# Reading a nanobody interface with CutA

The target is the divalent-cation tolerance protein CutA from a Thorarchaeota archaeon.

Target sequence: MKEYIIAITTCPEAESYKLAQILVDTKVCACVNIIPSVKSVYNWKGDIITDSEAILFIKTEARFEEMLKSVITKNHSYELPEFIVLKIESGSKDYLEWISANLLMPSS

Starting nanobody, numbered sequentially along the chain: QVQLVESGGGVVQTGDSLMLSCTVSGHISSINAMGWFRQTPRKQREFVAAIFIRNGREIYGNSVKGRFTVSRDNAKNMVYLRMNSLKPEDTAVYFCAVKENPRGSVTRPEKYDYWGQGTQVTVSS

Predicted complex (target, then binder):
């Protein structure tokens, strides 16, 4: 059975559209939602850092996880880009089939 | 005390090549990336190129992609910018910079922790 995932990465908002286009163009994912105006808060060398970012919400099949990570890493302007994966427990059949139809290699 | 020193700037003609060097001295706890930026009067610093020190991955600004090459010599704590097919539009003061934080974009000058004094590159017609 096909397993669908959402992968999450972040980047500067100004770079988000280009990164999303690259990801969709390579067909390692079917769709990227860009969530702008995100504040990222984290610790760096004992200081609390606040960055302004966008979240890329990336829909694909689980079999593309490693290839997707590789494409993100190669095209991302951070050395340590966020890459977190969530399983899609369920979705509409037609939408999930649309995801599969738009990927590099058909699952047969 | 951290110091960055650029060298290799000068006056050249359109179509020429030039190589800039940047030497890093002093104690830096970690180096994520080294970047090259350039600035003309009345403009903000423009991203030119960067290299990640650990894995050697290179990132280029759109205006220089295919013409410029960034490289490194970790043993000598040096980074280089080879500039081919120079155009009058490439005339600027070129700065090298060091970024310690592995988060944050190498294309954004405010993410860099240390800066050199700059070296002038002038490309005449």
């Amino acid at each position: 059975m096909k397993e669908y995932i959402i992968a999450i990465t972040t980047c500067p908002e100004a770079e988000s559209y280009k990164l999303a286009q690259i990801l969709v163009d390579t067909k390692v994912c079917a769709c990227v939602n860009i969530i702008p105006s995100v504040k990222s808060v984290y610790n760096w060398k004992g200081d609390i850092i606040t960055d302004s970012e966008a979240i890329l919400f990336i829909k694909t099949e689980a079999r593309f996880e490693e290839m997707l990570k590789s494409v993100i890493t190669k095209n991302h302007s951070y050395e340590l880009p966020e890459f977190i994966v969530l399983k899609i427990e369920s979705g509409s059949k037609d939408y999930l089939e649309w995801i599969s139809a738009n990927l590099l290699m058909p699952s047969s | 005390q951290v110091q960055l020193v650029e060298s290799g700037g000068g006056v050249v003609q359109t179509g020429d090549s030039l190589m800039l060097s940047c030497t890093v001295s002093g104690h830096i706890s970690s180096i994520n990336a080294m970047g090259w930026f350039r600035q003309t009067p009345r403009k903000q610093r423009e991203f030119v190129a960067a290299i990640f020190i650990r894995n050697g991955r290179e990132i280029y600004g759109n205006s220089v992609k295919g013409r410029f090459t960034v490289s490194r010599d970790n043993a000598k704590n040096m980074v280089y910018l080879r500039m081919n097919s120079l155009k009058p539009e490439d005339t600027a003061v070129y700065f090298c910079a060091v970024k310690e934080n592995p988060r944050g974009s190498v294309t954004r000058p405010e993410k860099y922790d240390y800066w050199g004094q700059g070296t002038q590159v002038t490309v005449s017609s």

All structures and binding effects here are computed predictions, not measurements.

## CDR2 and CDR3 against the target

The nanobody's F52 packs on target Y78 and E79, while its N101 hydrogen-bonds to target Y42 and rests against W44. What follows from F to Y at position 52 together with N to Y at position 101?

Prediction: The variant ranks far worse than the starting design, which remains the reference. No reliable pose emerges. The added bulk may not fit, but either mutation could be responsible.

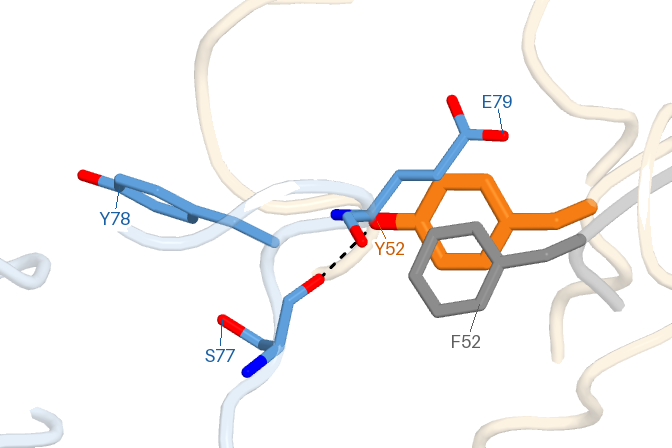
F to Y at position 52 near target S77, Y78 and E79, with the old side chain gray, the new one orange and the target's residues blue. Each close-up shows one of several predicted models, with close polar atoms joined by dashes; the discussion ignores those that don't recur across predictions.

Binder I53 has no steady contact, and E100 forms a salt bridge with target K45. How does I to V at position 53, with E to W at position 100, compare?

Prediction: It ranks better and becomes the reference. V53 still has no steady contact, and W100 only grazes target W44 and K45. The salt bridge seems dispensable, though the contacts do not explain the gain.

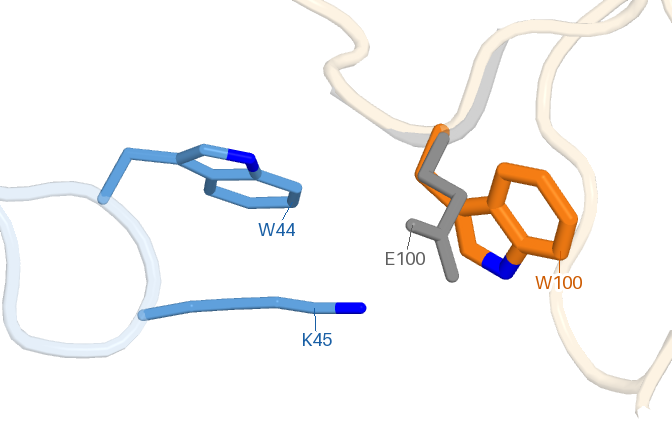
E to W at position 100, beside target W44 and K45.

Binder K111 makes a salt bridge with target D51. What does K to Y at position 111 do?

Prediction: Predicted affinity decreases sharply, and the model cannot place the binder with confidence. A neutral ring probably cannot replace a flexible, positive partner for the aspartate. The reference keeps K111.

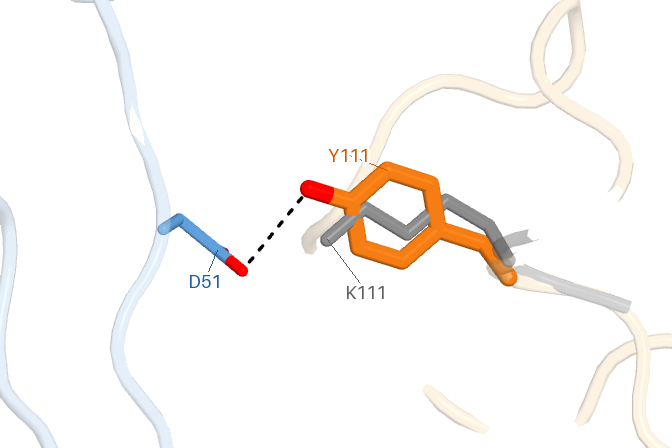
K to Y at position 111, with target D51.

Binder P102 packs on target W44 and L80 and pairs its backbone with E79 and L80. Binder S105 touches target P12 and Y78 and hydrogen-bonds to E15 and S77. What about P to F at position 102 plus S to N at position 105?

Prediction: This variant scores far below the reference, without a dependable pose, and is dropped. Both mutations enlarge closely surrounded residues, and losing proline may loosen the loop, but their effects cannot be separated.

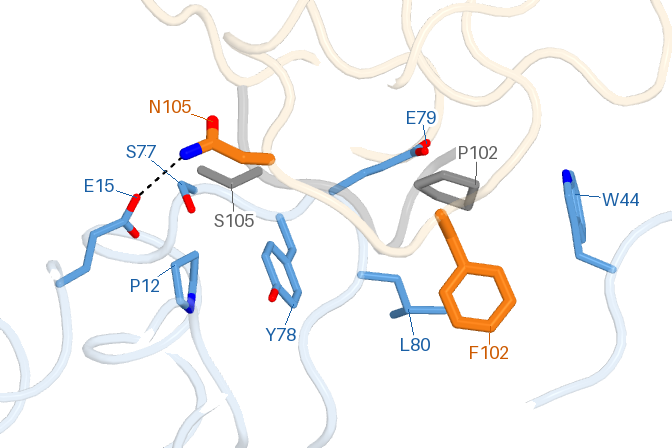
P to F at position 102 and S to N at position 105, among target P12, E15, W44 and S77 to L80.

Binder R57 hydrogen-bonds to the backbone of target T73, K74, H76 and Y78 and packs on K74, while W100 brushes W44 and K45. How does R to K at position 57 fare alongside W to E at position 100?

Prediction: It ranks worse, so the reference stands. E100 regains its salt bridge and binder S29 bonds to target K45, but K57 reaches only T73 and H76. Binder P102 loses its backbone bonds, and I59 leaves target S77. Lysine probably cannot span the backbone as arginine does, although the reversal at position 100 may also contribute.

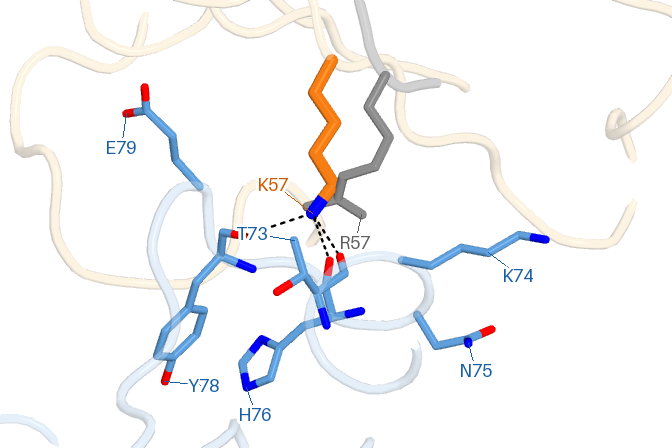
R to K at position 57, facing target T73 to H76, Y78 and E79.

## Around the target's D51, P12 and S77 to E79

Return to the salt bridge between binder K111 and target D51. What happens with K to H at position 111?

Prediction: The variant scores below the reference and is set aside. H111 hydrogen-bonds to D51, but histidine is mostly uncharged. Together with the tyrosine result, this suggests that the positive charge matters.

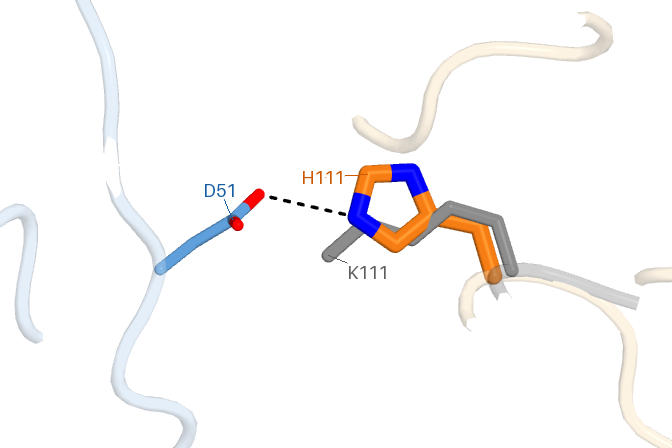
K to H at position 111, next to target D51.

Binder R108 lies against target P12. What is the effect of R to S at position 108?

Prediction: Predicted affinity decreases, and R108 stays. S108 has no lasting contact, probably because it is too short to cover the proline ring. Binder P102 gains packing on target E79 without making up the difference.

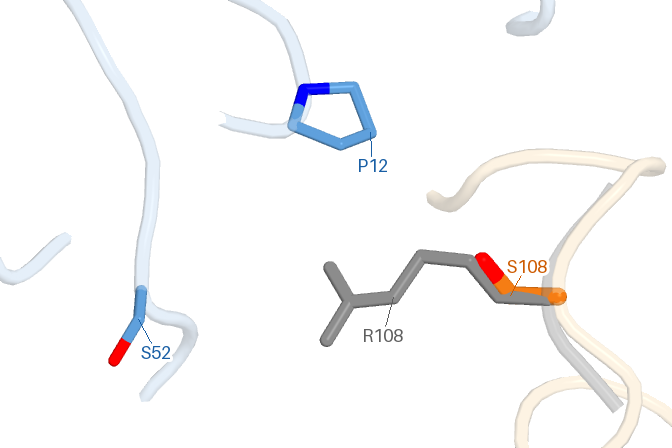
R to S at position 108, near target P12 and S52.

In CDR1, N32 hydrogen-bonds to target E79. Where does N to S at position 32 land?

Prediction: Above the reference, which it replaces. S32 keeps the hydrogen bond, and binder R54 and P102 now pack on E79. The smaller side chain may let its neighbours close around the glutamate.

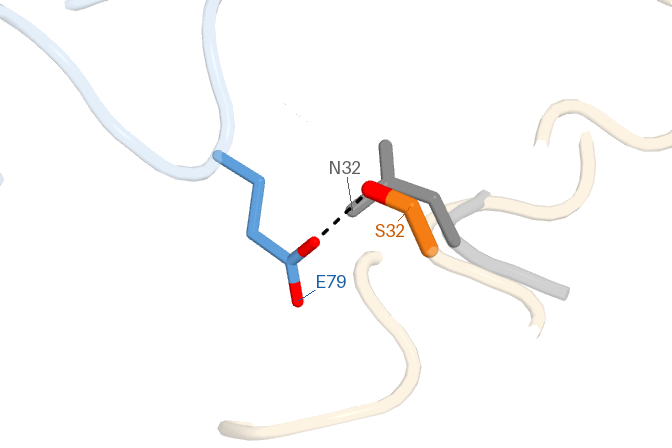
N to S at position 32, with target E79.

Binder R108 still packs on target P12. How does R to T at position 108 perform?

Prediction: It ranks about level with the reference and is not adopted. Like serine, threonine makes no steady contact, so lost packing alone cannot explain the serine result. The extra methyl group may help, but the reference has also changed since then.

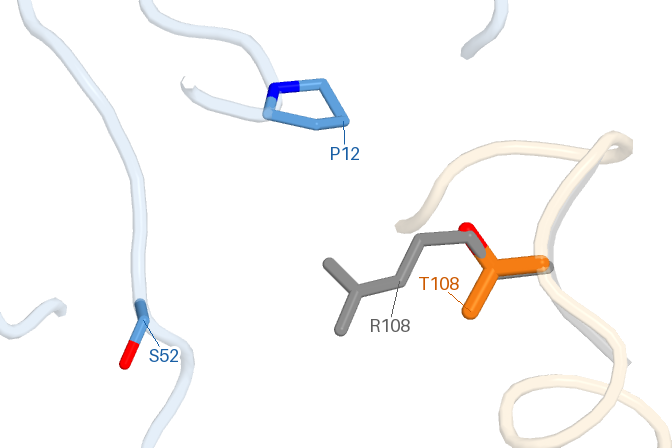
R to T at position 108, near target P12 and S52.

Binder V106 forms a backbone-to-backbone hydrogen bond with target S77. What comes of V to Q at position 106?

Prediction: The variant ranks far worse and is discarded. That bond survives and binder R54 gains a backbone bond to target E79, while R57 loses its bond to Y78. These shifts hardly account for so large a drop; branched valine may help hold the loop's shape.

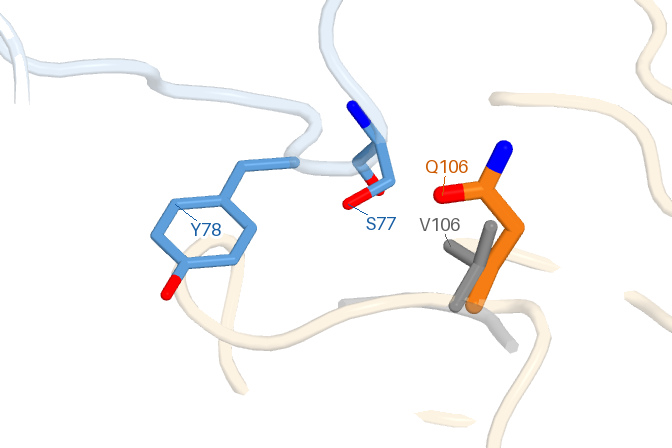
V to Q at position 106, beside target S77 and Y78.

Binder R54 both packs on target E79 and forms a salt bridge with it. What does R to F at position 54 bring?

Prediction: A decrease in predicted affinity, so arginine stays. F54 makes only glancing contact with E79, and an uncharged ring is probably a poor match for the carboxylate.

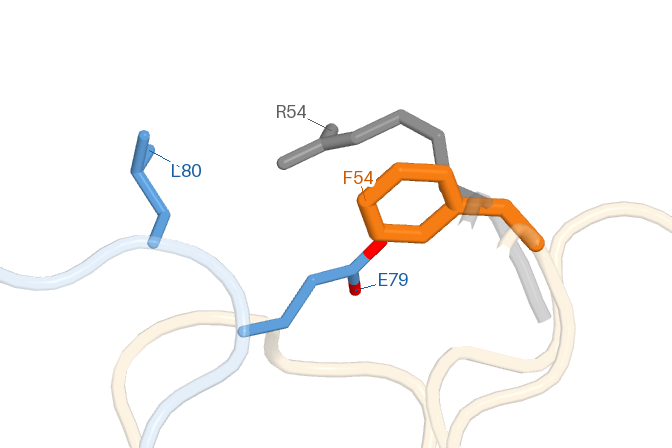
R to F at position 54, by target E79 and L80.

Consider again binder R108 on target P12. How does R to L at position 108 rank?

Prediction: It ranks better and is the new reference. L108 keeps the packing on P12. Across these variants, the site appears to need no charge and to favor a hydrocarbon side chain long enough to reach the proline.

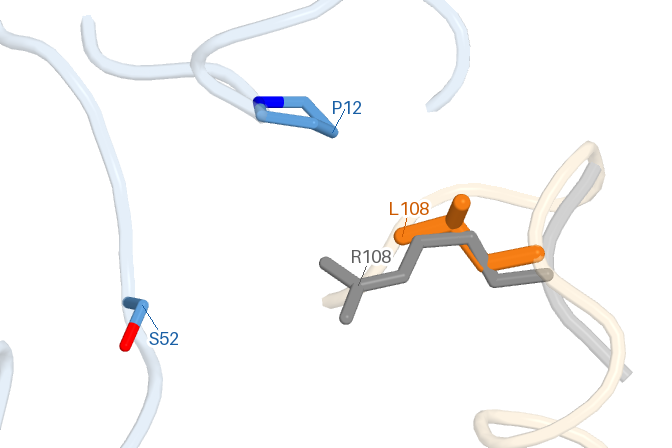
R to L at position 108, near target P12 and S52.

## The middle of CDR3

Binder G104 only skims target S77 and Y78. What happens with G to A at position 104?

Prediction: Predicted affinity is essentially unchanged, and glycine stays for now. A104 touches the same residues just as lightly, while binder R103 shifts its packing from target Y42 to L80. The methyl group seems to fit without adding anything.

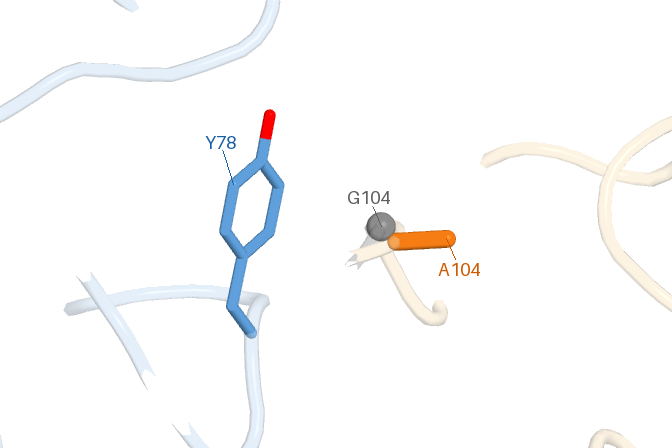
G to A at position 104, beside target Y78.

Binder R103 packs on target Y42 and forms a salt bridge with E53. How does R to M at position 103 compare?

Prediction: The variant scores about the same, and the reference retains arginine. M103 packs on target Y42, W44 and L80, so broader nonpolar contact plausibly offsets the lost salt bridge.

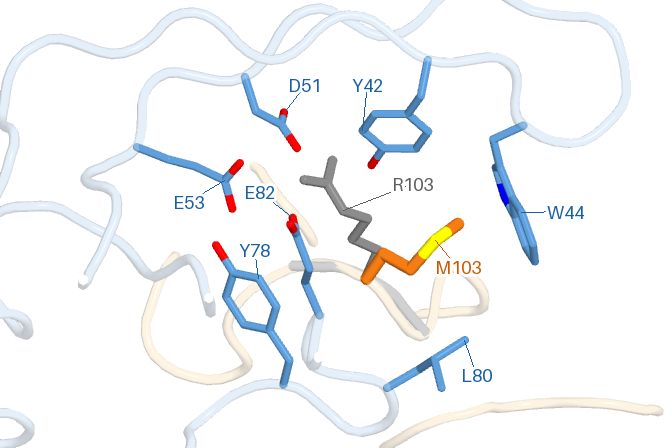
R to M at position 103, among target residues including Y42, W44, E53 and L80.

Binder G104 has little contact with target S77 and Y78, and T107 hydrogen-bonds to target E15. What follows from G to H at position 104 with T to L at position 107?

Prediction: Predicted affinity increases, and both mutations enter the reference. H104 reaches target D51 with a hydrogen bond, and L107 packs on E15 and S77. Binder R54 adds a backbone bond to target E79, while I59 loses contact with S77. Longer side chains may cover more of the surface, but neither can be credited alone.

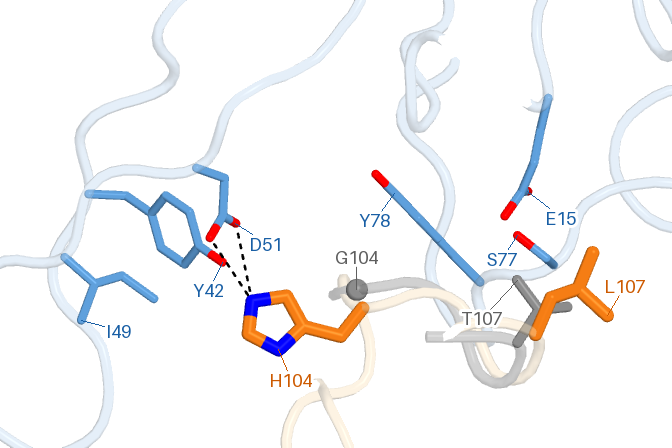
G to H at position 104 and T to L at position 107, with target E15, Y42, I49, D51, S77 and Y78.

Binder N101 hydrogen-bonds to target Y42 and packs on W44. What is the result of N to T at position 101?

Prediction: It ranks worse, leaving N101 in place. T101 still meets W44 but loses the bond to Y42, probably because its hydroxyl cannot reach as far as the amide.

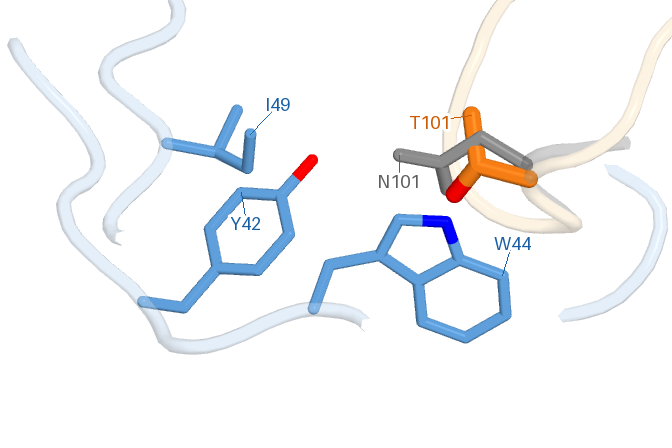
N to T at position 101, near target Y42, W44 and I49.

Binder S105 sits against target P12 and Y78 and hydrogen-bonds to E15 and S77. What does S to D at position 105 do?

Prediction: The variant scores below the reference and is not kept. D105 retains contact with P12 and S77 but puts a negative charge beside E15. Repulsion may displace the loop, since binder L107 leaves target E15, L108 leaves P12, and R57 loses its bond to Y78.

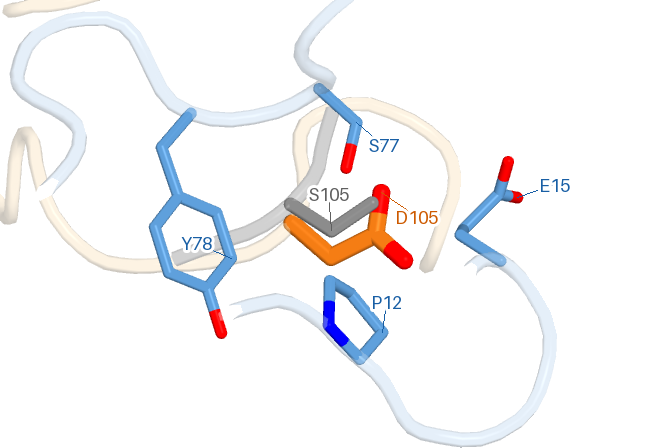
S to D at position 105, amid target P12, E15, S77 and Y78.

## CDR2 at the target's Y78 and E79

Binder F52 packs on target Y78 and E79. How does F to R at position 52 fare?

Prediction: Predicted affinity decreases steeply, so F52 stays. R52 touches E79 but not Y78, and takes over the bonds to the target's T73 and H76 backbone from binder R57. Binder S32 loses target E79, while S30 gains a bond to K45. The new arginine apparently competes with R57 while giving up the aromatic packing.

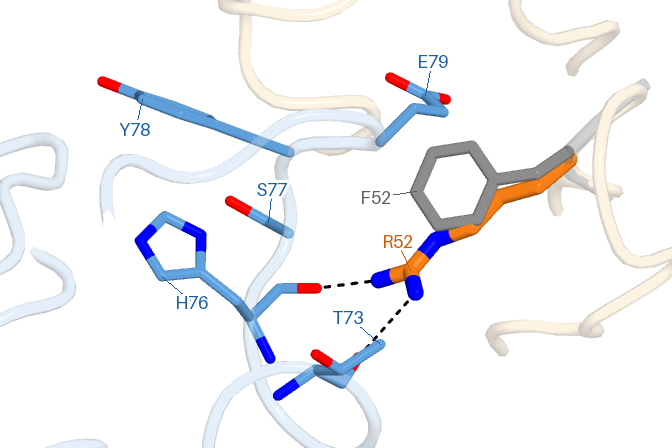
F to R at position 52, with target T73 and H76 to E79.

With binder F52 on target Y78 and E79, and L107 on E15 and S77, what about F to V at position 52 plus L to Y at position 107?

Prediction: This variant ranks far worse, and the reference holds. Y107 keeps leucine's partners, but V52 misses Y78. Binder S32 loses target E79 and L108 loses P12, despite new bonds from S30 to target K45 and from R54 to the E79 backbone. Losing the phenyl ring is a plausible cause, though Y107 may share the blame.

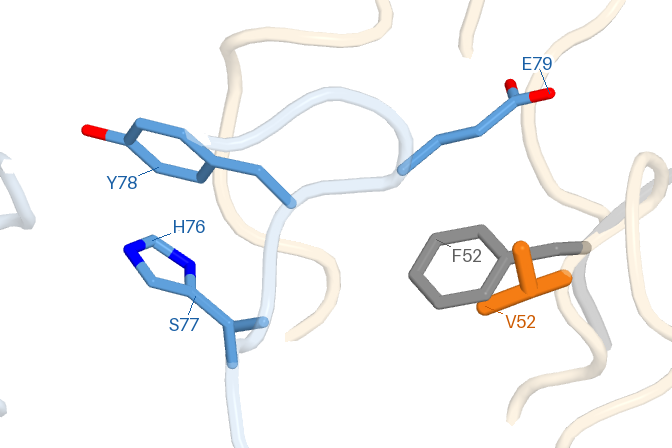
F to V at position 52, beside target H76 to E79.

## What CutA wants from a binder

The best design carries S32, V53, W100, H104, L107 and L108. It ranks far better than the start, with a confidently predicted interface.

Final sequence: QVQLVESGGGVVQTGDSLMLSCTVSGHISSISAMGWFRQTPRKQREFVAAIFVRNGREIYGNSVKGRFTVSRDNAKNMVYLRMNSLKPEDTAVYFCAVKWNPRHSVLLPEKYDYWGQGTQVTVSS

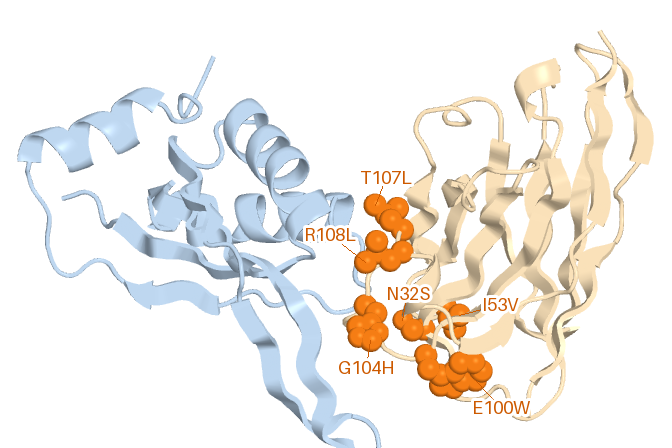
The final complex, with the target pale blue, the binder pale orange and the side chains that differ from the start as orange spheres.

The predictions favor a binder that grips the target's T73 to L80 stretch. Binder F52 supplies a ring against Y78, R57 bonds along the backbone, and positive R54 and small, polar S32 meet E79. Binder P102 and V106 add backbone pairing, and the variants that replace them score far lower.

Around that core, the predictions favor an amide at binder position 101 for target Y42, a small neutral hydroxyl at 105 near E15, leucine at 108 on P12, and a positive charge at 111 for D51. Binder H104 and L107 are supported as a pair, as are V53 and W100, while position 103 accepts arginine or methionine.

The changes to avoid, by these predictions, are a negative charge beside target E15, a second arginine crowding binder R57, glutamine in place of V106, and neutral rings in place of R54 or K111.